Substitutions in a nanobody against a Collinsella RelE/ParE family toxin

The target was a type II toxin-antitoxin system RelE/ParE family toxin from Collinsella, or possibly one domain of it.

Target sequence: MRSVVYADNFADNVAAIYSHRVLSLLDRRLAAIESHPFIGNPNVRPSLTERFGPTLRTFPVPPYTIVYRYDDERDRLEFLSLPYDHSVW

Starting nanobody, numbered sequentially along the chain: EVQLVESGGGLVQPGGSLTLSCAASGSTSSIQYEAWYRQAPGKKRELVAGILSTGLAFYMDSVKGRFTISRDNAKNSVYLQMNSLRAEDTAVYYCAAVVEGGGELSDYWGQGTLVTVSS

Co-folded model of the target and the binder:
């Protein structure tokens, strides 16, 4: 059974989204990642790797980007951050 | 089509607790996420808490640690547990559901349930 964790920072980012359209798209992207964890882009910025460690993936939900990690051995999926635009990531 | 009915509002003293319920009926499998909003007299409606179809819950800052949103899919119901209530939480609370169909988003709202926090 796949373990899914949402970091507090990720949940805080979601609470700042007021657009129904963006929240709906986020919902679909999260469901897709939970079903197929390898679909995100593994070529991430060094600043993200420095902050969150290795084996990160990203997937866009404009104007945000999902930053997550998947541990294949433990079947554990961690949603780490949802940076807005290019301002913090 | 989705219909939403709120319940559980009432009068409570500061520091008290209430549980709000939102029962959904109709095409509930199409719901992408649900949320609670509130509107105090003379103020704009504001988001209180939401829950995505994946189970991710999120909250406005002023209610974090005091309110908990949860969902029971078997009953097509969403709950808002409100603890440590303050006078500033007095408002009409509305349940909302966002539904996607045919590439378009629709939102549905309940009629509201009044919560009054007063000594």

All structures and binding effects described here were predicted by computation rather than measured.

Variant 1. L52I changed a CDR2 residue whose contacts were unknown, because the starting nanobody could not be placed reliably on the target. The substitution was predicted to weaken binding, and the starting design remained the current lead. The variant's placement was also uncertain, so no contact explained the result.

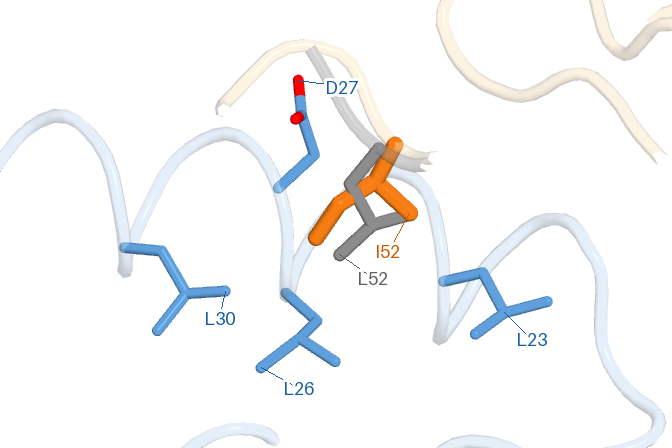
L52I with target L23, L26, D27 and L30, showing the old side chain in gray, the new one in orange and target residues in blue. Each close-up shows one of several predicted models, with close polar atoms joined by dashes; the text follows the consensus of the predictions, so the two can differ.

Variant 2. S53G and L56I were made together in CDR2, again with no dependable picture of the original contacts. The pair was computed to be unfavorable and was dropped. The binding geometry stayed unresolved, and neither substitution could be blamed individually.

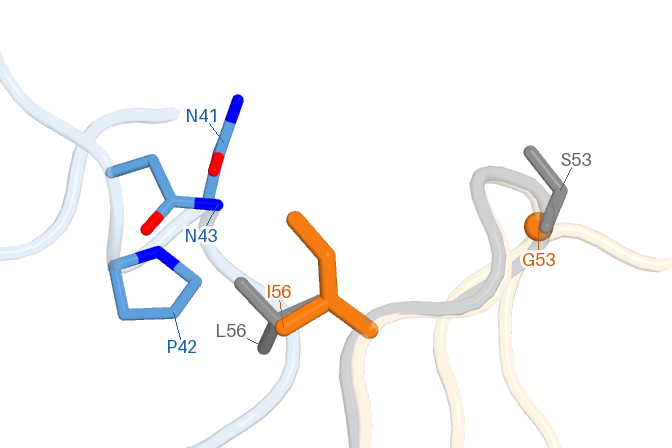
S53G and L56I with target N41, P42 and N43, the old binder superimposed on the new pose.

Variant 3. D107L replaced a CDR3 aspartate with no established partner. It was predicted to strengthen binding greatly, and the variant became the current lead. The nanobody now took a defined position, with L107 against the helical target residue H20. Leucine probably offered the histidine ring a better packing surface than the short aspartate had.

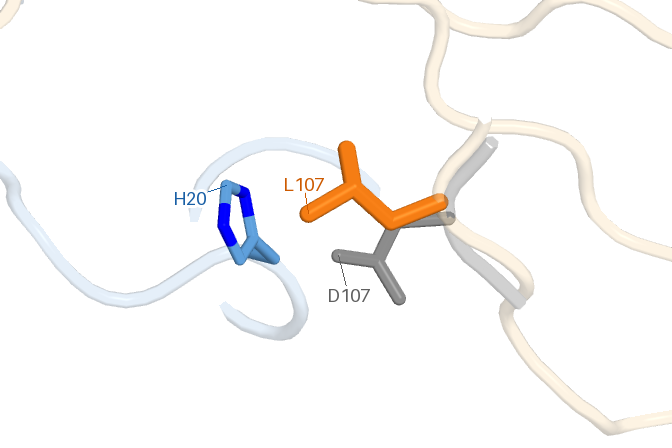
D107L with target H20.

Variant 4. Y33F removed the hydroxyl from a CDR1 tyrosine that hydrogen-bonded to target H20 and lay against target L23. Computed to be favorable, the substitution was kept. F33 touched target L23 and S24, framework Y37 gained a hydrogen bond to target H20, and binder Q32 gained packing and a hydrogen bond with target D27, although binder V98 lost contact with the histidine. The hydroxyl may have been dispensable because Y37 could take over its polar role.

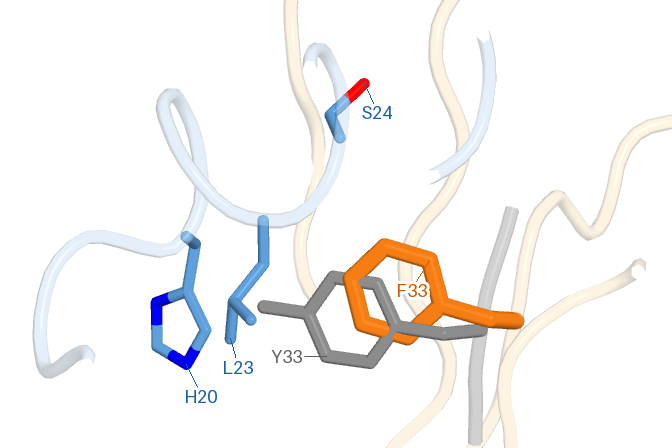
Y33F with target H20, L23 and S24.

Variant 5. T54V altered a CDR2 threonine that hydrogen-bonded to target Y6 through both backbone and side chain and rested on target L30, A31 and E34. Binding was predicted to strengthen, and the substitution was carried forward. V54 retained that packing, while its backbone bonded to target D27 instead. Binder V98 and L107 regained contact with target H20, and binder Q32 stopped packing against target D27. Valine resembles threonine in shape but has a methyl in place of the hydroxyl, which likely suited the nonpolar surface of target L30 and A31.

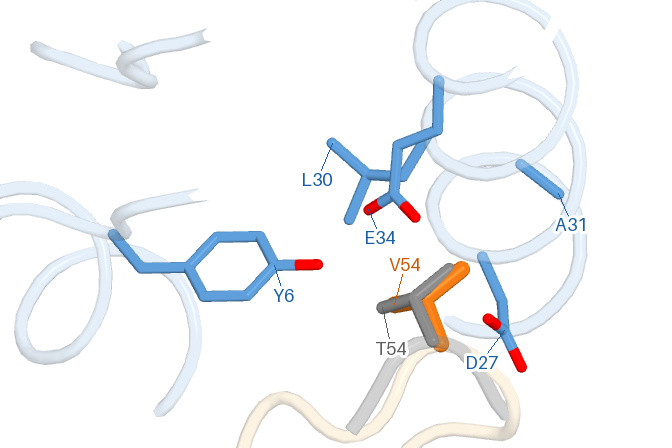
T54V with target Y6, D27, L30, A31 and E34.

Variant 6. L56I changed the CDR2 leucine that sat against target Y6, F10 and V14. It was computed to be strongly unfavorable and was discarded. I56 still touched target Y6 and F10 but met A11 instead of V14. Isoleucine branches closer to the backbone, so it probably fitted this patch less well despite its similar hydrophobicity.

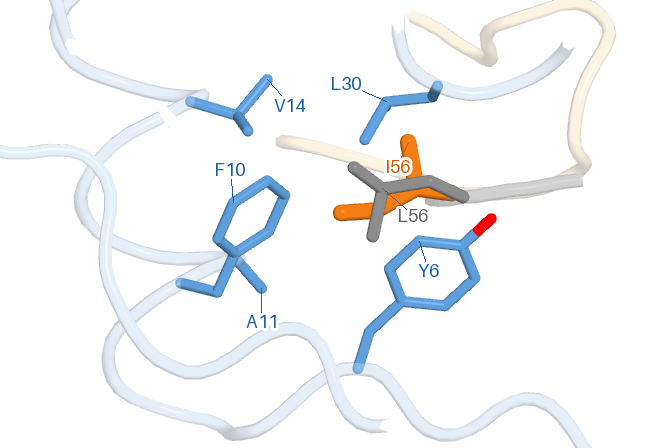
L56I with target Y6, F10, A11, V14 and L30.

Variant 7. Q32N shortened a CDR1 glutamine that leaned on target S24 and hydrogen-bonded to its side chain and backbone. This was predicted to weaken binding, so glutamine stayed. N32 still touched the serine but lost those hydrogen bonds, while binder L52 picked up target L26. The shorter side chain apparently could not put its amide within bonding distance.

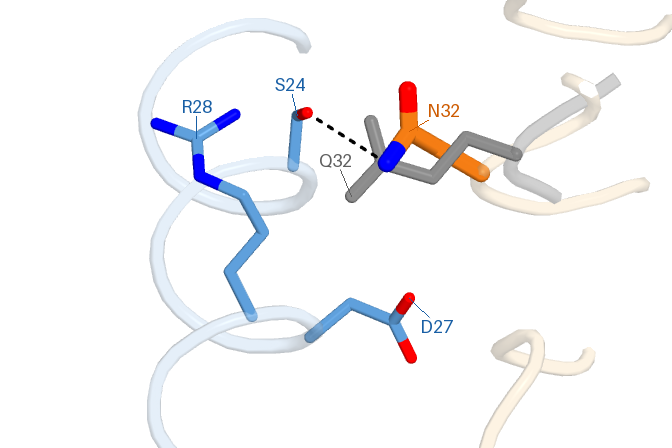
Q32N with target S24, D27 and R28.

Variant 8. L52I was tried in the current lead, where this CDR2 leucine contacted target D27. A large weakening of binding was predicted, and leucine was retained. The variant had no reliable docking geometry, so the cause was unclear, though branching next to the backbone may have disturbed the loop.

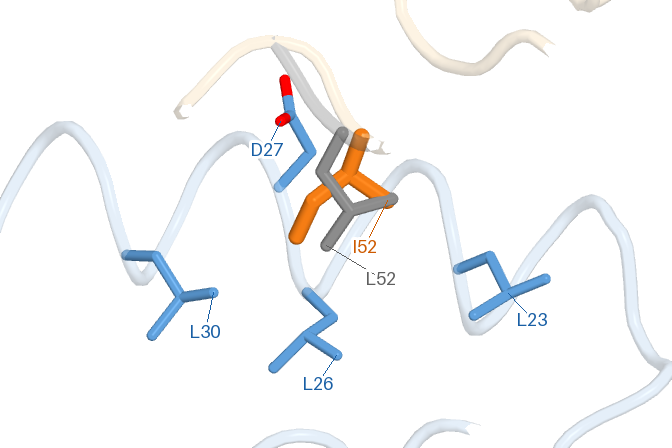
L52I with target L23, L26, D27 and L30.

Variant 9. F58H replaced the CDR2 phenylalanine that covered target V14 and A15. The substitution was computed to be highly unfavorable and was not kept. The complex could no longer be modelled with confidence. A smaller, more polar ring was plausibly a poor match for these nonpolar helix residues.

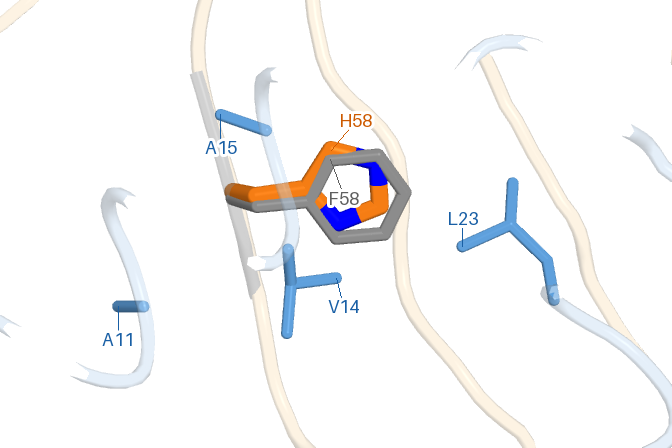
F58H with target A11, V14, A15 and L23.

Variant 10. E100L replaced a CDR3 glutamate that formed a salt bridge with target R28. It was predicted to weaken binding, leaving the current lead unchanged. L100 only grazed the arginine, and binder L52 gained contact with target L26. In this setting, leucine seemed to give up a charge pair for little packing in return.

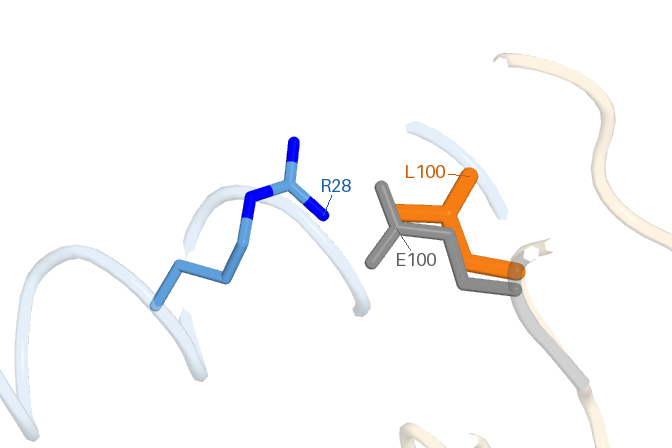
E100L with target R28.

Variant 11. L107E put glutamate in place of the CDR3 leucine lying against target H20. The change was computed to be favorable and entered the current lead. E107 kept the packing and added a hydrogen bond to the histidine, while binder L52 gained contact with target L26. Glutamate's methylene groups probably supplied some of leucine's surface, with its carboxylate adding a polar partner for the ring.

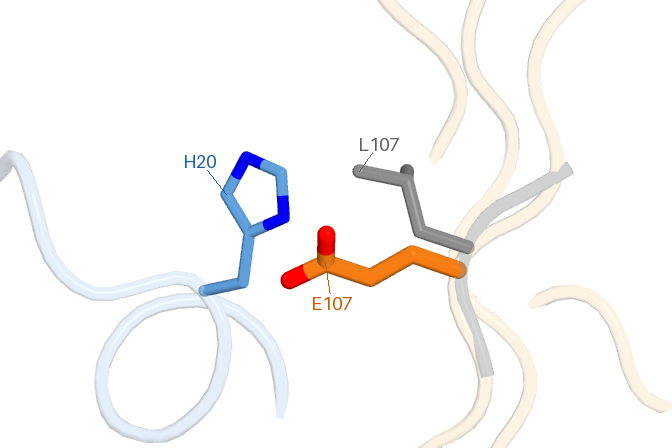
L107E with target H20.

Variant 12. L52I in CDR2 was combined with L105F in CDR3. Binder L52 had touched target L26 and D27, and binder L105 had touched target H20 and R21. Together the substitutions were predicted to weaken binding sharply, and both were dropped. No trustworthy arrangement of the complex remained. The earlier results made L52I a likely contributor, but the effect of L105F could not be separated.

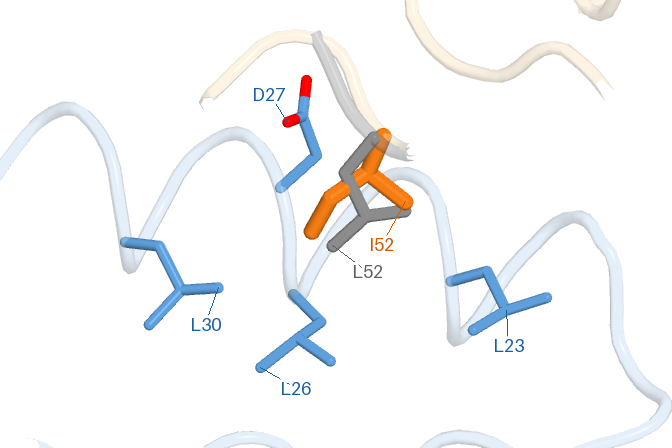
L52I with target L23, L26, D27 and L30.

Variant 13. L56A trimmed the CDR2 leucine that contacted target Y6, F10 and V14. This was computed to be very unfavorable, and leucine stayed. With the nanobody no longer placed reliably, new contacts could not be assigned. Taken with L56I, the result suggested that this hydrophobic patch needed both the bulk and the shape of leucine.

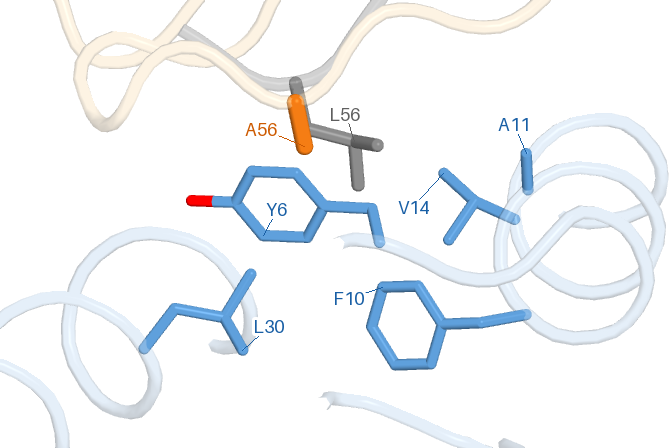
L56A with target Y6, F10, A11, V14 and L30.

Variant 14. V99S and E100L changed neighboring CDR3 residues. The valine had no persistent target contact, while the glutamate formed the salt bridge with target R28. The pair was predicted to strengthen binding, and both were carried forward. L100 now lay against target S24, L25 and R28 and made a backbone hydrogen bond to that arginine, while binder G103 gained a backbone hydrogen bond to target R21. Since E100L alone had been computed to be unfavorable, serine may have let the loop settle closer to the helix. However, V99S was never tested alone, and the current lead had also acquired L107E since variant 10.

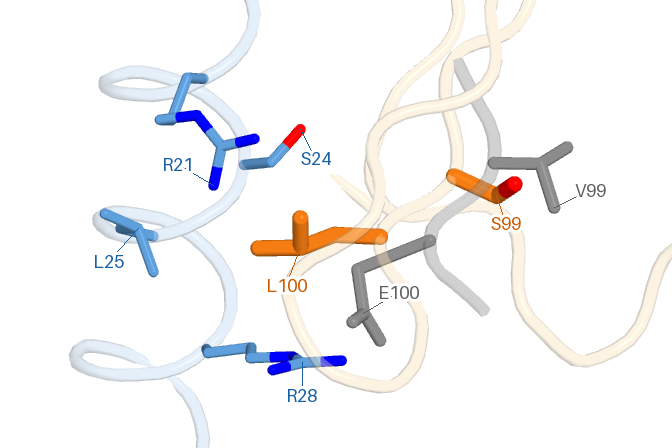
V99S and E100L with target R21, S24, L25 and R28.

Variant 15. E107N replaced the CDR3 glutamate that both packed against and hydrogen-bonded to target H20. Binding was predicted to weaken greatly, so the substitution was rejected. N107 kept a hydrogen bond but lost the packing. Binder L56 also lost target A11, and binder L100 lost target S24 and L25, although binder Q32 and L105 gained contacts with that serine. Shorter reach, loss of charge and these wider shifts may all have contributed.

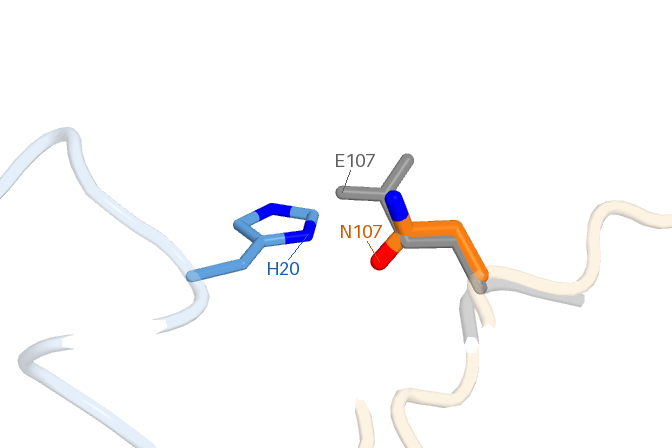
E107N with target H20.

Variant 16. E107D shortened the same glutamate, the packing and hydrogen-bonding partner of target H20, while preserving its charge. It was computed to be unfavorable, and glutamate remained. D107 bonded to the histidine without packing against it. Binder Q32 and L105 again gained contacts with target S24, while binder L100 lost target S24 and L25 and its backbone bond to target R28. Charge alone thus seemed insufficient, consistent with variant 3, though it may explain why aspartate cost less than asparagine.

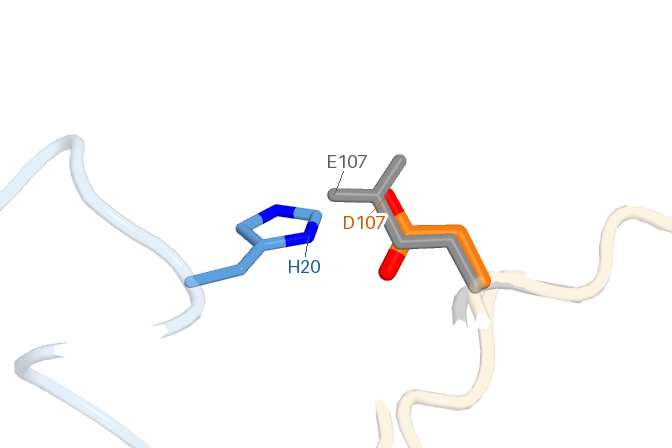
E107D with target H20.

The best design overall was variant 14, which differed from the start by Y33F, T54V, V99S, E100L and D107E. It had a confidently modelled interface and was predicted to bind far more strongly than the starting nanobody.

Final sequence: EVQLVESGGGLVQPGGSLTLSCAASGSTSSIQFEAWYRQAPGKKRELVAGILSVGLAFYMDSVKGRFTISRDNAKNSVYLQMNSLRAEDTAVYYCAAVSLGGGELSEYWGQGTLVTVSS

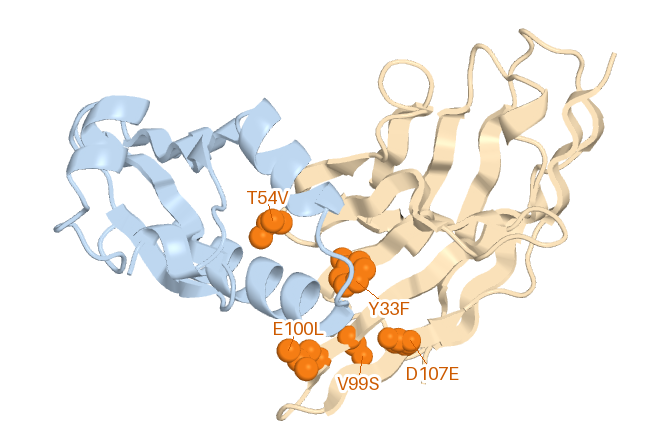
The final complex, with the target in pale blue, the binder in pale orange and side chains that differ from the start as orange spheres.

Against this target, the predictions favored closely fitted nonpolar side chains in CDR2: L56 on target Y6, F10, A11 and V14, F58 on target V14 and A15, and V54 on target L30, A31 and E34. Binder L52 rested against target D27, which also hydrogen-bonded to binder S53 and the V54 backbone. Framework K64, never varied, formed a salt bridge with target D12.

Around target H20, they favored a side chain at binder position 107 long enough to pack and preferably able to hydrogen-bond, as glutamate was, alongside binder F33, Y37, V98 and L105. Near target S24 and R28, they favored the reach of glutamine at binder position 32, and leucine at 100 when S99 and E107 were present. The changes they argued against were isoleucine at 52 or 56, alanine at 56, histidine at 58, shorter polar side chains at 32 or 107, and giving up the salt bridge at 100 without new contacts to replace it.